Antibody Fv mutants against chicken Centromere protein X

The binder covers a mostly helical surface of Centromere protein X from Gallus gallus, where hydrophobic and charged side chains lie together near the C-terminal tail.

Target sequence: MEEREGGFRKETVERLLRLHFRDGRTRVNGDALLLMAELLKVFVREAAARAARQAQAEDLEKVDIEHVEKVLPQLLLDFV

Starting Fv: VH: EVQLVQSGAEVKKPGASVKVSCKASGYTFLVYNMHWVRQAPGQGLEWIGGIRLIFGKAFYRRKFQGRVTMTADTSTSTVYMELSSLRSEDTAVYYCARYLLFATYADYWGQGTLVTVSS VL: DVQVTQSPSSLSASVGDRVTITCRSSESLYSTNYYNGLSWYLHKPGKAPQLLIYEASNRESGVPDRFSGSGSGTDFTLTISSLQPEDFATYYCQQGRSKLFTFGQGTKVEIK

Structure prediction before any mutation:
Amino acid sequence: MEEREGGFRKETVERLLRLHFRDGRTRVNGDALLLMAELLKVFVREAAARAARQAQAEDLEKVDIEHVEKVLPQLLLDFV
Amino acid sequence: EVQLVQSGAEVKKPGASVKVSCKASGYTFLVYNMHWVRQAPGQGLEWIGGIRLIFGKAFYRRKFQGRVTMTADTSTSTVYMELSSLRSEDTAVYYCARYLLFATYADYWGQGTLVTVSS
Amino acid sequence: DVQVTQSPSSLSASVGDRVTITCRSSESLYSTNYYNGLSWYLHKPGKAPQLLIYEASNRESGVPDRFSGSGSGTDFTLTISSLQPEDFATYYCQQGRSKLFTFGQGTKVEIK
């Protein structure tokens, strides 16, 4: 089941986190999973929007790695 | 249903402090920032500042720096604004307003809290 | 700091009229980081402000289609194509960036 487009599935986030626990007893609260999924969605959506505008400002149709690199510093400052 | 419910009206004397609360419900609290905006009688809306809830970090309009403190209690999804050294010109309706992270606009507002500063 | 100035400060209009309110920013609001960070709000006494338009031209969900926004850079316009009785209110534009947010002084729309 996919969340309505542009989101991260709670199950996907949980699986990713469990890969790093290494202990079968470590669990993630459902509210924590929801929060992490929403934060990832918001962050990635904003990064994509800024990178697309950066490419458009350069008269390009495709987002390249350099467009993402240009937007990340300010994006991180706006996050913290 | 998204709701922002603010504390009740306050009457204060000059020199005192006031602390207004804004309780959020119906959404993922930490993916939003909370801002405070006031309207004095006969005046327009005036932005005071905001708090980035994910980190608990506040930022204030320079005019209010040193007199305002914004905090949050994530366990109750409640944001607070405290304004000190009150003057009569601080008489206003104070609103909380939520902004999604990175957003430049407020999509939901609290009902407002009247703070009256009088001798 | 970025200033935004509305025009007019007030206006009188009749139901059915087309109403136009302008907002001018002291700096361009176009940016790859904060694309036209200008929004419009409706505010009635005793009520919470209500978002109408975000990012210059996007209508918020549930807002009637008689409200539209336009503009880019420094000059922005809110248009009400056919004024309704519930539209008599004060309207505010607001610019926003990461940690700097500014409201216009407001435009009061009154019944003629």

All structures and outcomes here come from computational prediction, and none has been confirmed by experiment. Numbering is sequential along each chain and follows no antibody scheme. Binder residues carry VH or VL; residues without a chain label are the target's.

At the start, CDR-H1 rests on target L35, E38 and L39, while CDR-H2 meets the tail from L77 to V80. CDR-H3 reaches between the helices bearing V42 and L75. CDR-L1 covers R50, R53, Q54 and Q74, and shares D78 with CDR-L3.

Mutant 1. The predicted outcome of VH R52N + VH L101F for engagement of the target is a loss. In CDR-H2, VH R52 hydrogen-bonds to the backbone of target L77, D78 and V80, whereas the shorter, neutral asparagine bonds only to that of F79. The phenylalanine in CDR-H3 keeps F79 and adds L39. A looser hold on the tail is a plausible cause, although the pair does not separate the two effects.

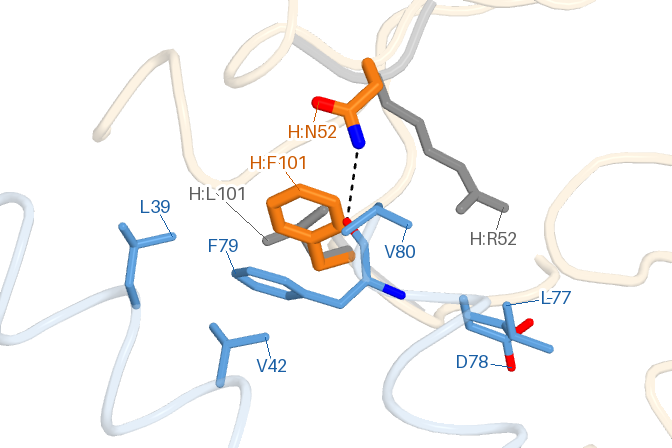
VH R52N + VH L101F near target L39 and L77 to V80, with old side chains gray, new ones orange and target residues blue. Dashes in these pictures mark polar contacts in a single prediction; a bond that most other predictions lack is treated as absent in the text.

Mutant 2. VL S31Q + VL T32Q probably makes the binder engage the target less well, as modelled. In CDR-L1, VL S31 only grazes R53, but VL T32 lies against R53 and Q54 and hydrogen-bonds to both. Neither glutamine keeps a steady contact, and new bonds from VL Y30 and VL Y34 to R53 seem not to compensate.

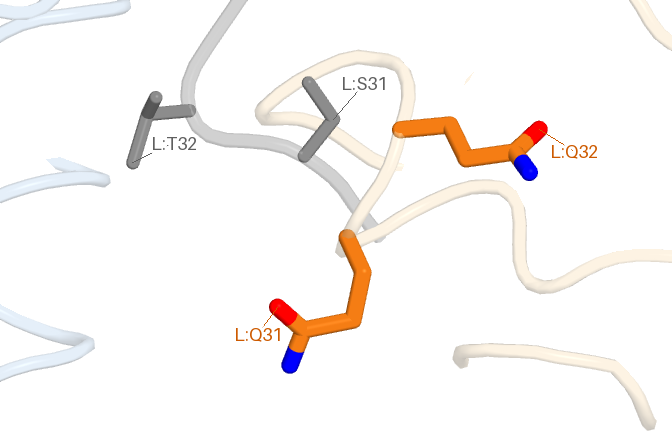
VL S31Q + VL T32Q, with the old binder laid onto the new pose and no target residue close enough to draw.

Mutant 3. With VL T32I + VL N33D in place, predicted binding is stronger than for the starting design. Isoleucine gives up the hydrogen bond to Q54 but still rests on R53 and Q54. Aspartate adds a salt bridge and a backbone hydrogen bond to R50. Charge pairing and nonpolar contact with the stems of long polar side chains may both contribute. Both mutations are carried forward.

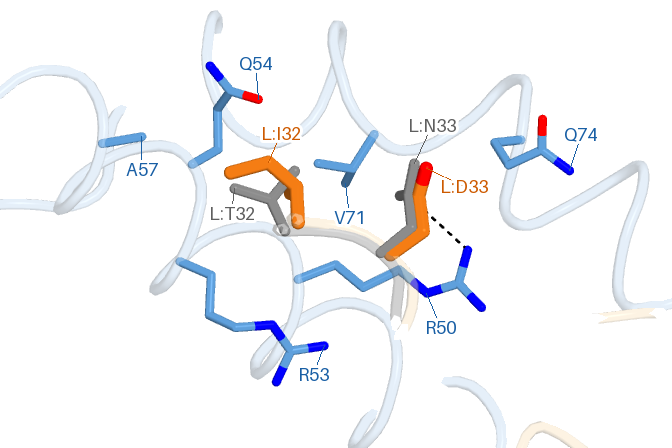
VL T32I + VL N33D beside target R50, R53, Q54 and Q74.

Mutant 4. The computed outcome of VH L101Y + VL S31D is essentially no change. VH L101 touches V42 and F79; tyrosine trades the V42 contact for a hydrogen bond to the F79 backbone. VL D31 stays at the margin of R53, as serine does, and forms no salt bridge. Neither mutation is kept.

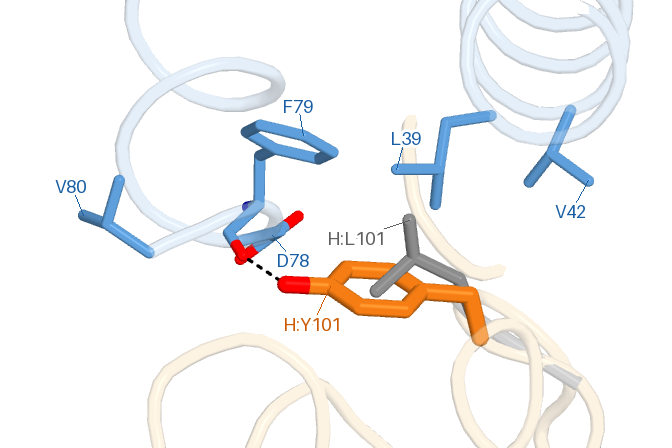
VH L101Y with target L39, V42 and F79.

Mutant 5. VH T28Y + VL I32Q is predicted to make the Fv bind far worse. In CDR-H1, tyrosine adds M1 and L34 to the existing contacts with L35 and E38. In CDR-L1, glutamine shifts its packing from R53 toward A57, and VL D33 stops packing against R50. Disturbance of this light-chain loop may outweigh the wider heavy-chain footprint, though either mutation could be responsible.

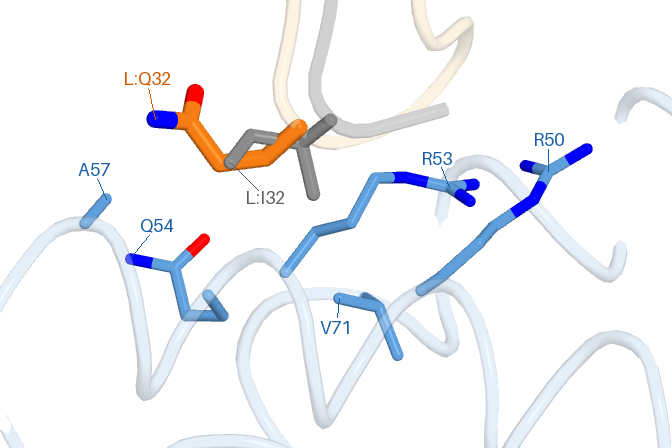
VL I32Q with target R50, R53, Q54 and A57.

Mutant 6. With VH L101N in place, modelled binding is weaker than for the best design so far. Asparagine still touches V42 and F79, but a polar amide is presumably a poorer partner than leucine for these hydrophobic residues. Elsewhere, hydrogen bonds from VH R52 to L77 and from VL D33 to R50 disappear.

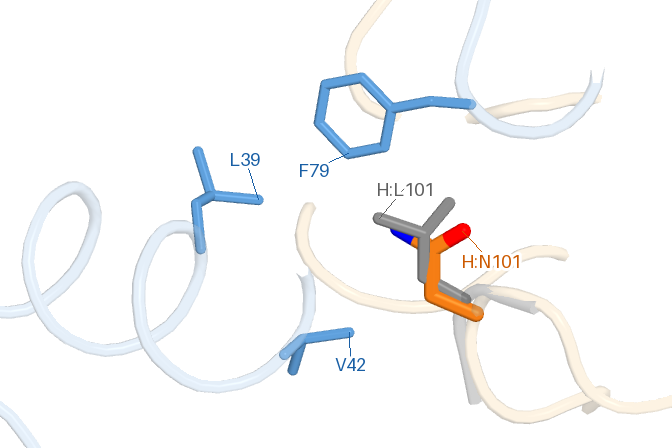
VH L101N beside target L39, V42 and F79.

Mutant 7. For VH R52H, the predicted outcome is a loss of engagement. Histidine contacts F79 and bonds to its backbone, replacing arginine's bonds to L77, D78 and V80. VL K99 picks up the V80 backbone, but this apparently cannot make up for the reach and positive charge of arginine.

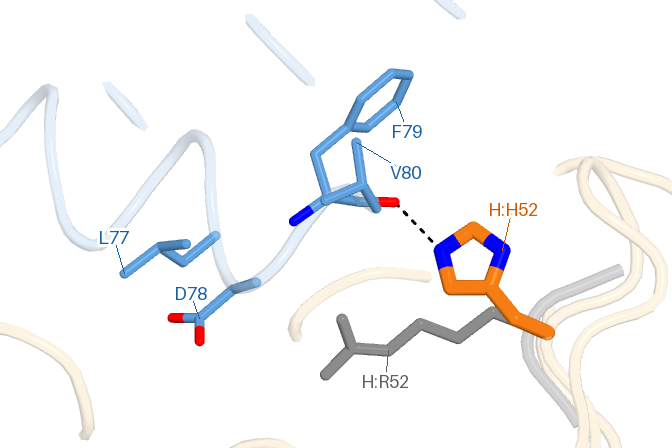
VH R52H with target L77, D78, F79 and V80.

Mutant 8. VH R52M makes the Fv bind worse in the prediction. Methionine is long enough to lie against F79 and V80, yet it cannot donate hydrogen bonds to the tail. VL K99 gains bonds to the L77 and V80 backbone, while VL S98 loses its bond to D78. Length alone seems insufficient at VH 52.

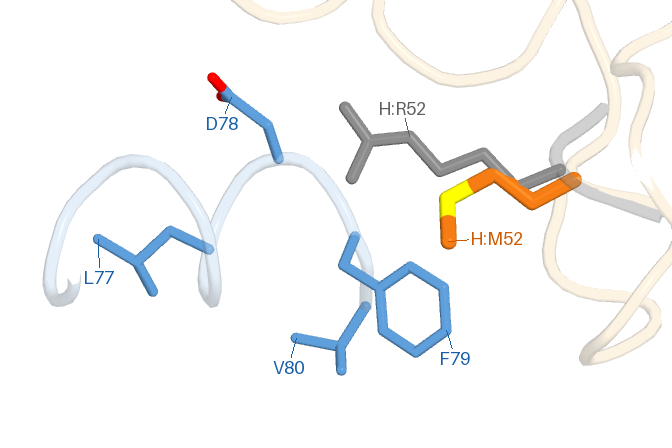
VH R52M beside target L77 to V80.

Mutant 9. With VL I32N in place, computed binding is far weaker than for the best design so far. Asparagine retains the backbone bond to R53 and gains a hydrogen bond to Q54, but loses isoleucine's packing against both. Some contacts of VL D33 and VH R52 also go. This single mutation suggests that nonpolar packing is worth more here than an added hydrogen bond.

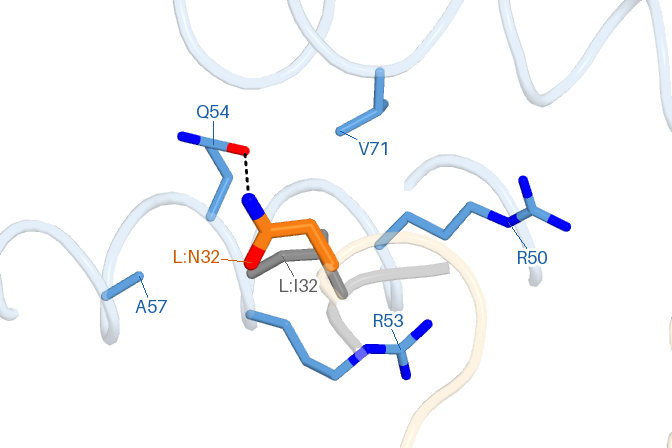
VL I32N with target R50, R53 and Q54.

Mutant 10. The predicted outcome of VH I54L + VL Y35A is a slight improvement. In CDR-H2, VH I54 hardly reaches L39 and F79, whereas leucine, branched farther from the backbone, settles against both. In CDR-L1, alanine preserves the R53 contact, and VL Y30 now joins it. Better hydrophobic fit or reduced crowding could explain the gain. Both mutations are carried forward.

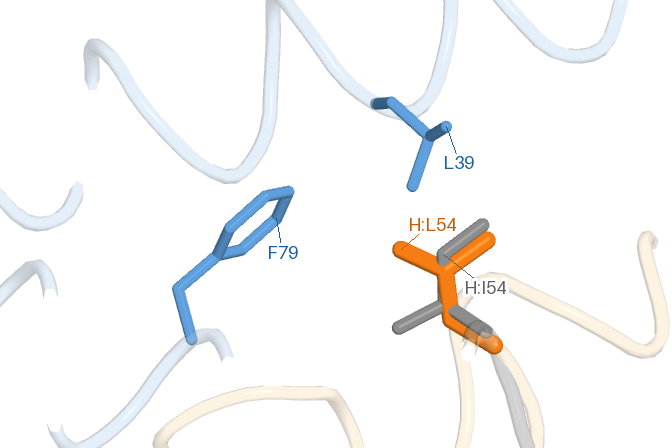
VH I54L beside target L39 and F79.

Mutant 11. VH F102H is expected to make the Fv bind far worse. This CDR-H3 phenylalanine sits in a pocket formed by V42, F43, E46, L75, D78 and F79. Histidine hydrogen-bonds to E46 and loses the rest, suggesting that a smaller, polar ring cannot satisfy the largely hydrophobic lining.

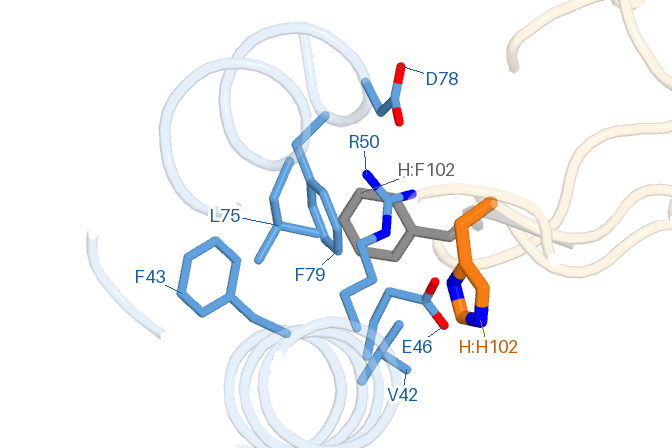
VH F102H among target V42, F43, E46, L75 and F79.

Mutant 12. With VL I32Q + VL A35Q in place, predicted binding is far weaker than for the best design so far. VL Q35 still meets R53, but VL Q32 loses its hold on that arginine and only brushes Q54 and A57. VH R52 also loses bonds to the tail. The isoleucine's removal is the likelier cause, given mutant 9, though it is not isolated here.

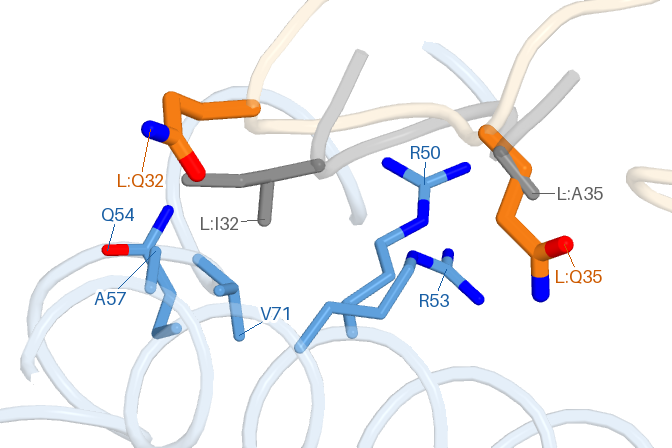
VL I32Q + VL A35Q near target R53, Q54 and A57.

Mutant 13. The modelled outcome of VH T28H + VH F102W is no appreciable change. Tryptophan keeps all of phenylalanine's pocket contacts and adds a hydrogen bond to the L75 backbone, while histidine exchanges L35 for L34. The pocket appears to accept a larger aromatic ring, though VH L54 loses L39 and VH L101 loses V42. The pair is not retained.

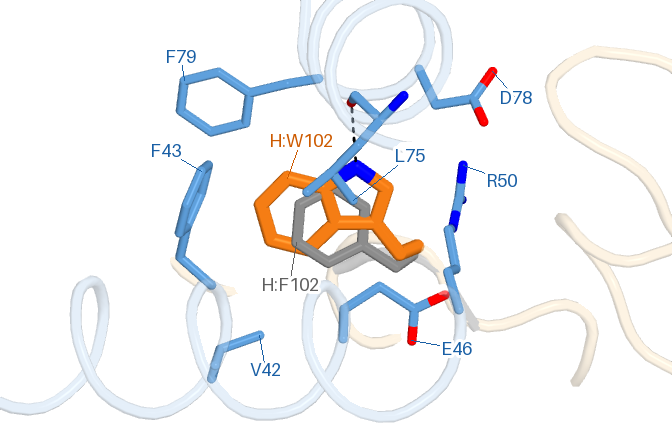
VH F102W among target V42, F43, L75 and F79.

Mutant 14. VH F55Y makes the Fv bind worse, as computed. The CDR-H2 phenylalanine lies against F79 and V80, but tyrosine keeps only V80, and nearby VH R52 loses its bond to L77. Accommodating the hydroxyl may displace the ring from its hydrophobic seat.

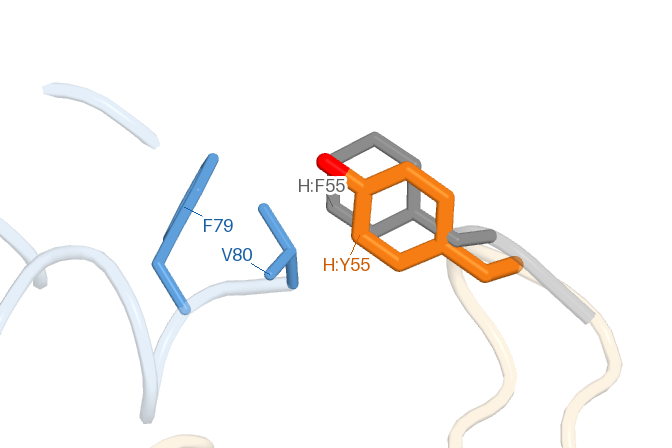
VH F55Y beside target F79 and V80.

Mutant 15. With VL I32T + VL D33N in place, predicted binding is weaker than for the best design so far. Restoring these starting residues recovers the hydrogen bond to Q54 but removes the salt bridge and packing with R50. The result mirrors mutant 3 and again supports the isoleucine and aspartate as a pair.

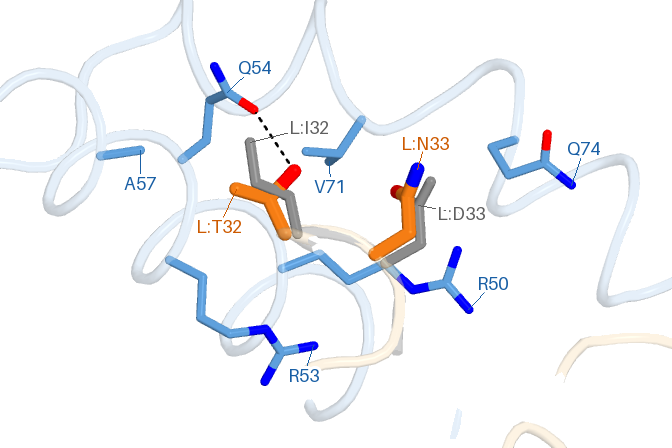
VL I32T + VL D33N with target R50, R53, Q54 and Q74.

Mutant 16. The predicted outcome of VH R52K is a slight improvement. Lysine keeps the hydrogen bonds to the D78 and V80 backbone, drops the one to L77, and moves its packing from D78 to V80. A long, positively charged donor seems to suit the end of the target chain, but the contacts do not explain lysine's small edge. The mutation is carried forward.

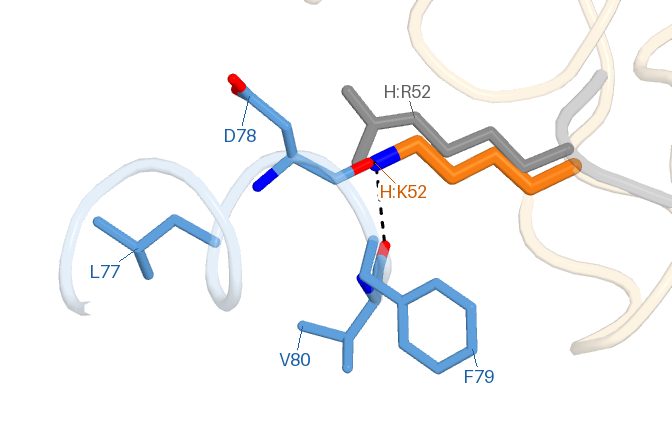
VH R52K beside target L77, D78, F79 and V80.

Mutant 17. VH K52S + VH F102D is predicted to make the Fv bind far worse. The complex cannot be placed reliably, so no new contacts can be assigned. On chemical grounds, serine lacks lysine's reach and charge, and aspartate would bring a negative charge to a hydrophobic pocket bordered by acidic E46 and D78.

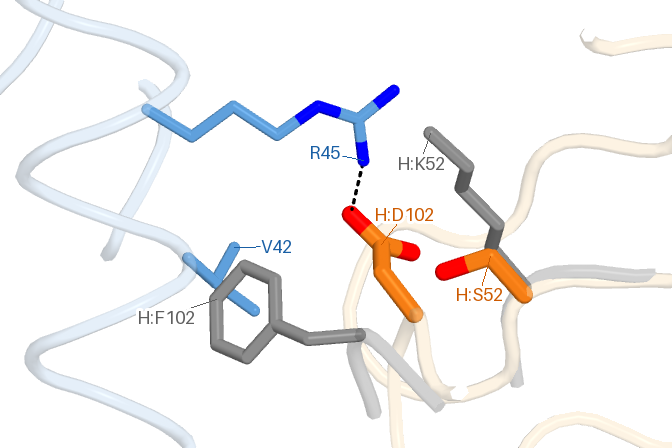
VH K52S + VH F102D near target V42 and R45, with the old binder laid onto the new pose.

Mutant 18. With VH F102I + VL A35Y in place, modelled binding is far weaker than for the best design so far. Isoleucine loses F43 and L75 in the pocket, and both VH L54 and VH F55 lose F79. The restored tyrosine touches R53 as alanine does. Since its removal in mutant 10 accompanies only a slight gain, an underfilled pocket is the more likely cause.

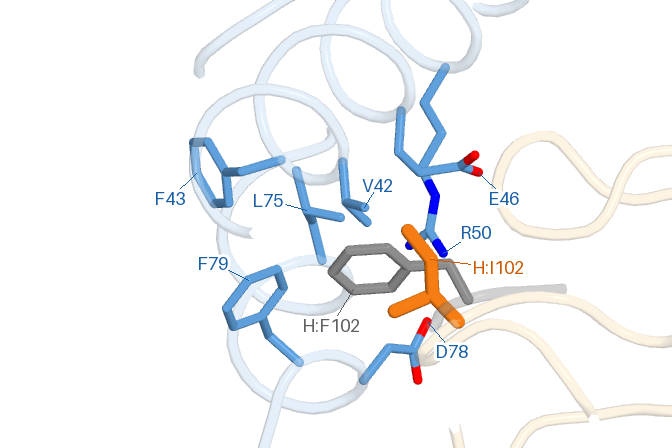
VH F102I among target V42, F43, E46, L75 and F79.

Mutant 19. The computed outcome of VL I32D + VL Y34E is a loss of engagement. Aspartate only skims the R53 and Q54 surface that isoleucine covers. VL Y34 hydrogen-bonds to Q74 and D78, whereas glutamate forfeits both bonds and puts a negative charge next to D78. Lost packing and charge repulsion may each play a part.

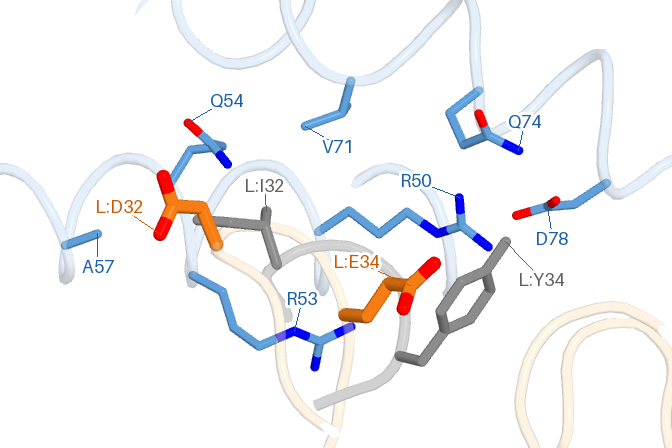
VL I32D + VL Y34E with target R53, Q54, Q74 and D78.

The best design overall is mutant 16, which differs from the start by VH R52K + VH I54L + VL T32I + VL N33D + VL Y35A. Its predicted binding is far better than that of the starting Fv, and its interface is modelled with moderate confidence.

Final Fv: VH: EVQLVQSGAEVKKPGASVKVSCKASGYTFLVYNMHWVRQAPGQGLEWIGGIKLLFGKAFYRRKFQGRVTMTADTSTSTVYMELSSLRSEDTAVYYCARYLLFATYADYWGQGTLVTVSS VL: DVQVTQSPSSLSASVGDRVTITCRSSESLYSIDYANGLSWYLHKPGKAPQLLIYEASNRESGVPDRFSGSGSGTDFTLTISSLQPEDFATYYCQQGRSKLFTFGQGTKVEIK

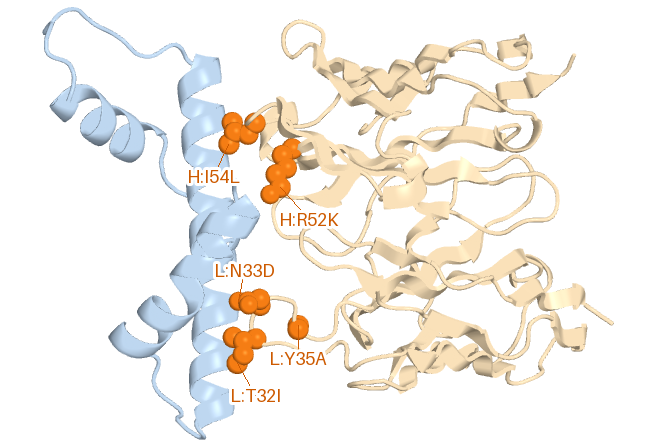
The whole final complex, with the target pale blue, the binder pale orange and side chains that differ from the start as orange spheres.

The predictions favor a large, mostly nonpolar aromatic ring at VH 102, phenylalanine or possibly tryptophan, reaching target F43 and L75. Around it, they favor hydrophobic cover for L39, V42 and F79, supplied by VH L54, VH F55 and VH L101. The backbone of the target's tail is best met by lysine or arginine at VH 52. On the light chain, the preferred arrangement is isoleucine at VL 32 against R53 and Q54, aspartate at VL 33 opposite R50, and tyrosine retained at VL 34 to bond with Q74 and D78. Alanine appears sufficient at VL 35.

They disfavor smaller or polar residues at VH 102, neutral ones at VH 52, an added hydroxyl at VH 55, amides at VH 101 or VL 32, and probably an acid beside target D78. On this surface, a new hydrogen bond is not expected to repay the loss of well-fitted nonpolar packing.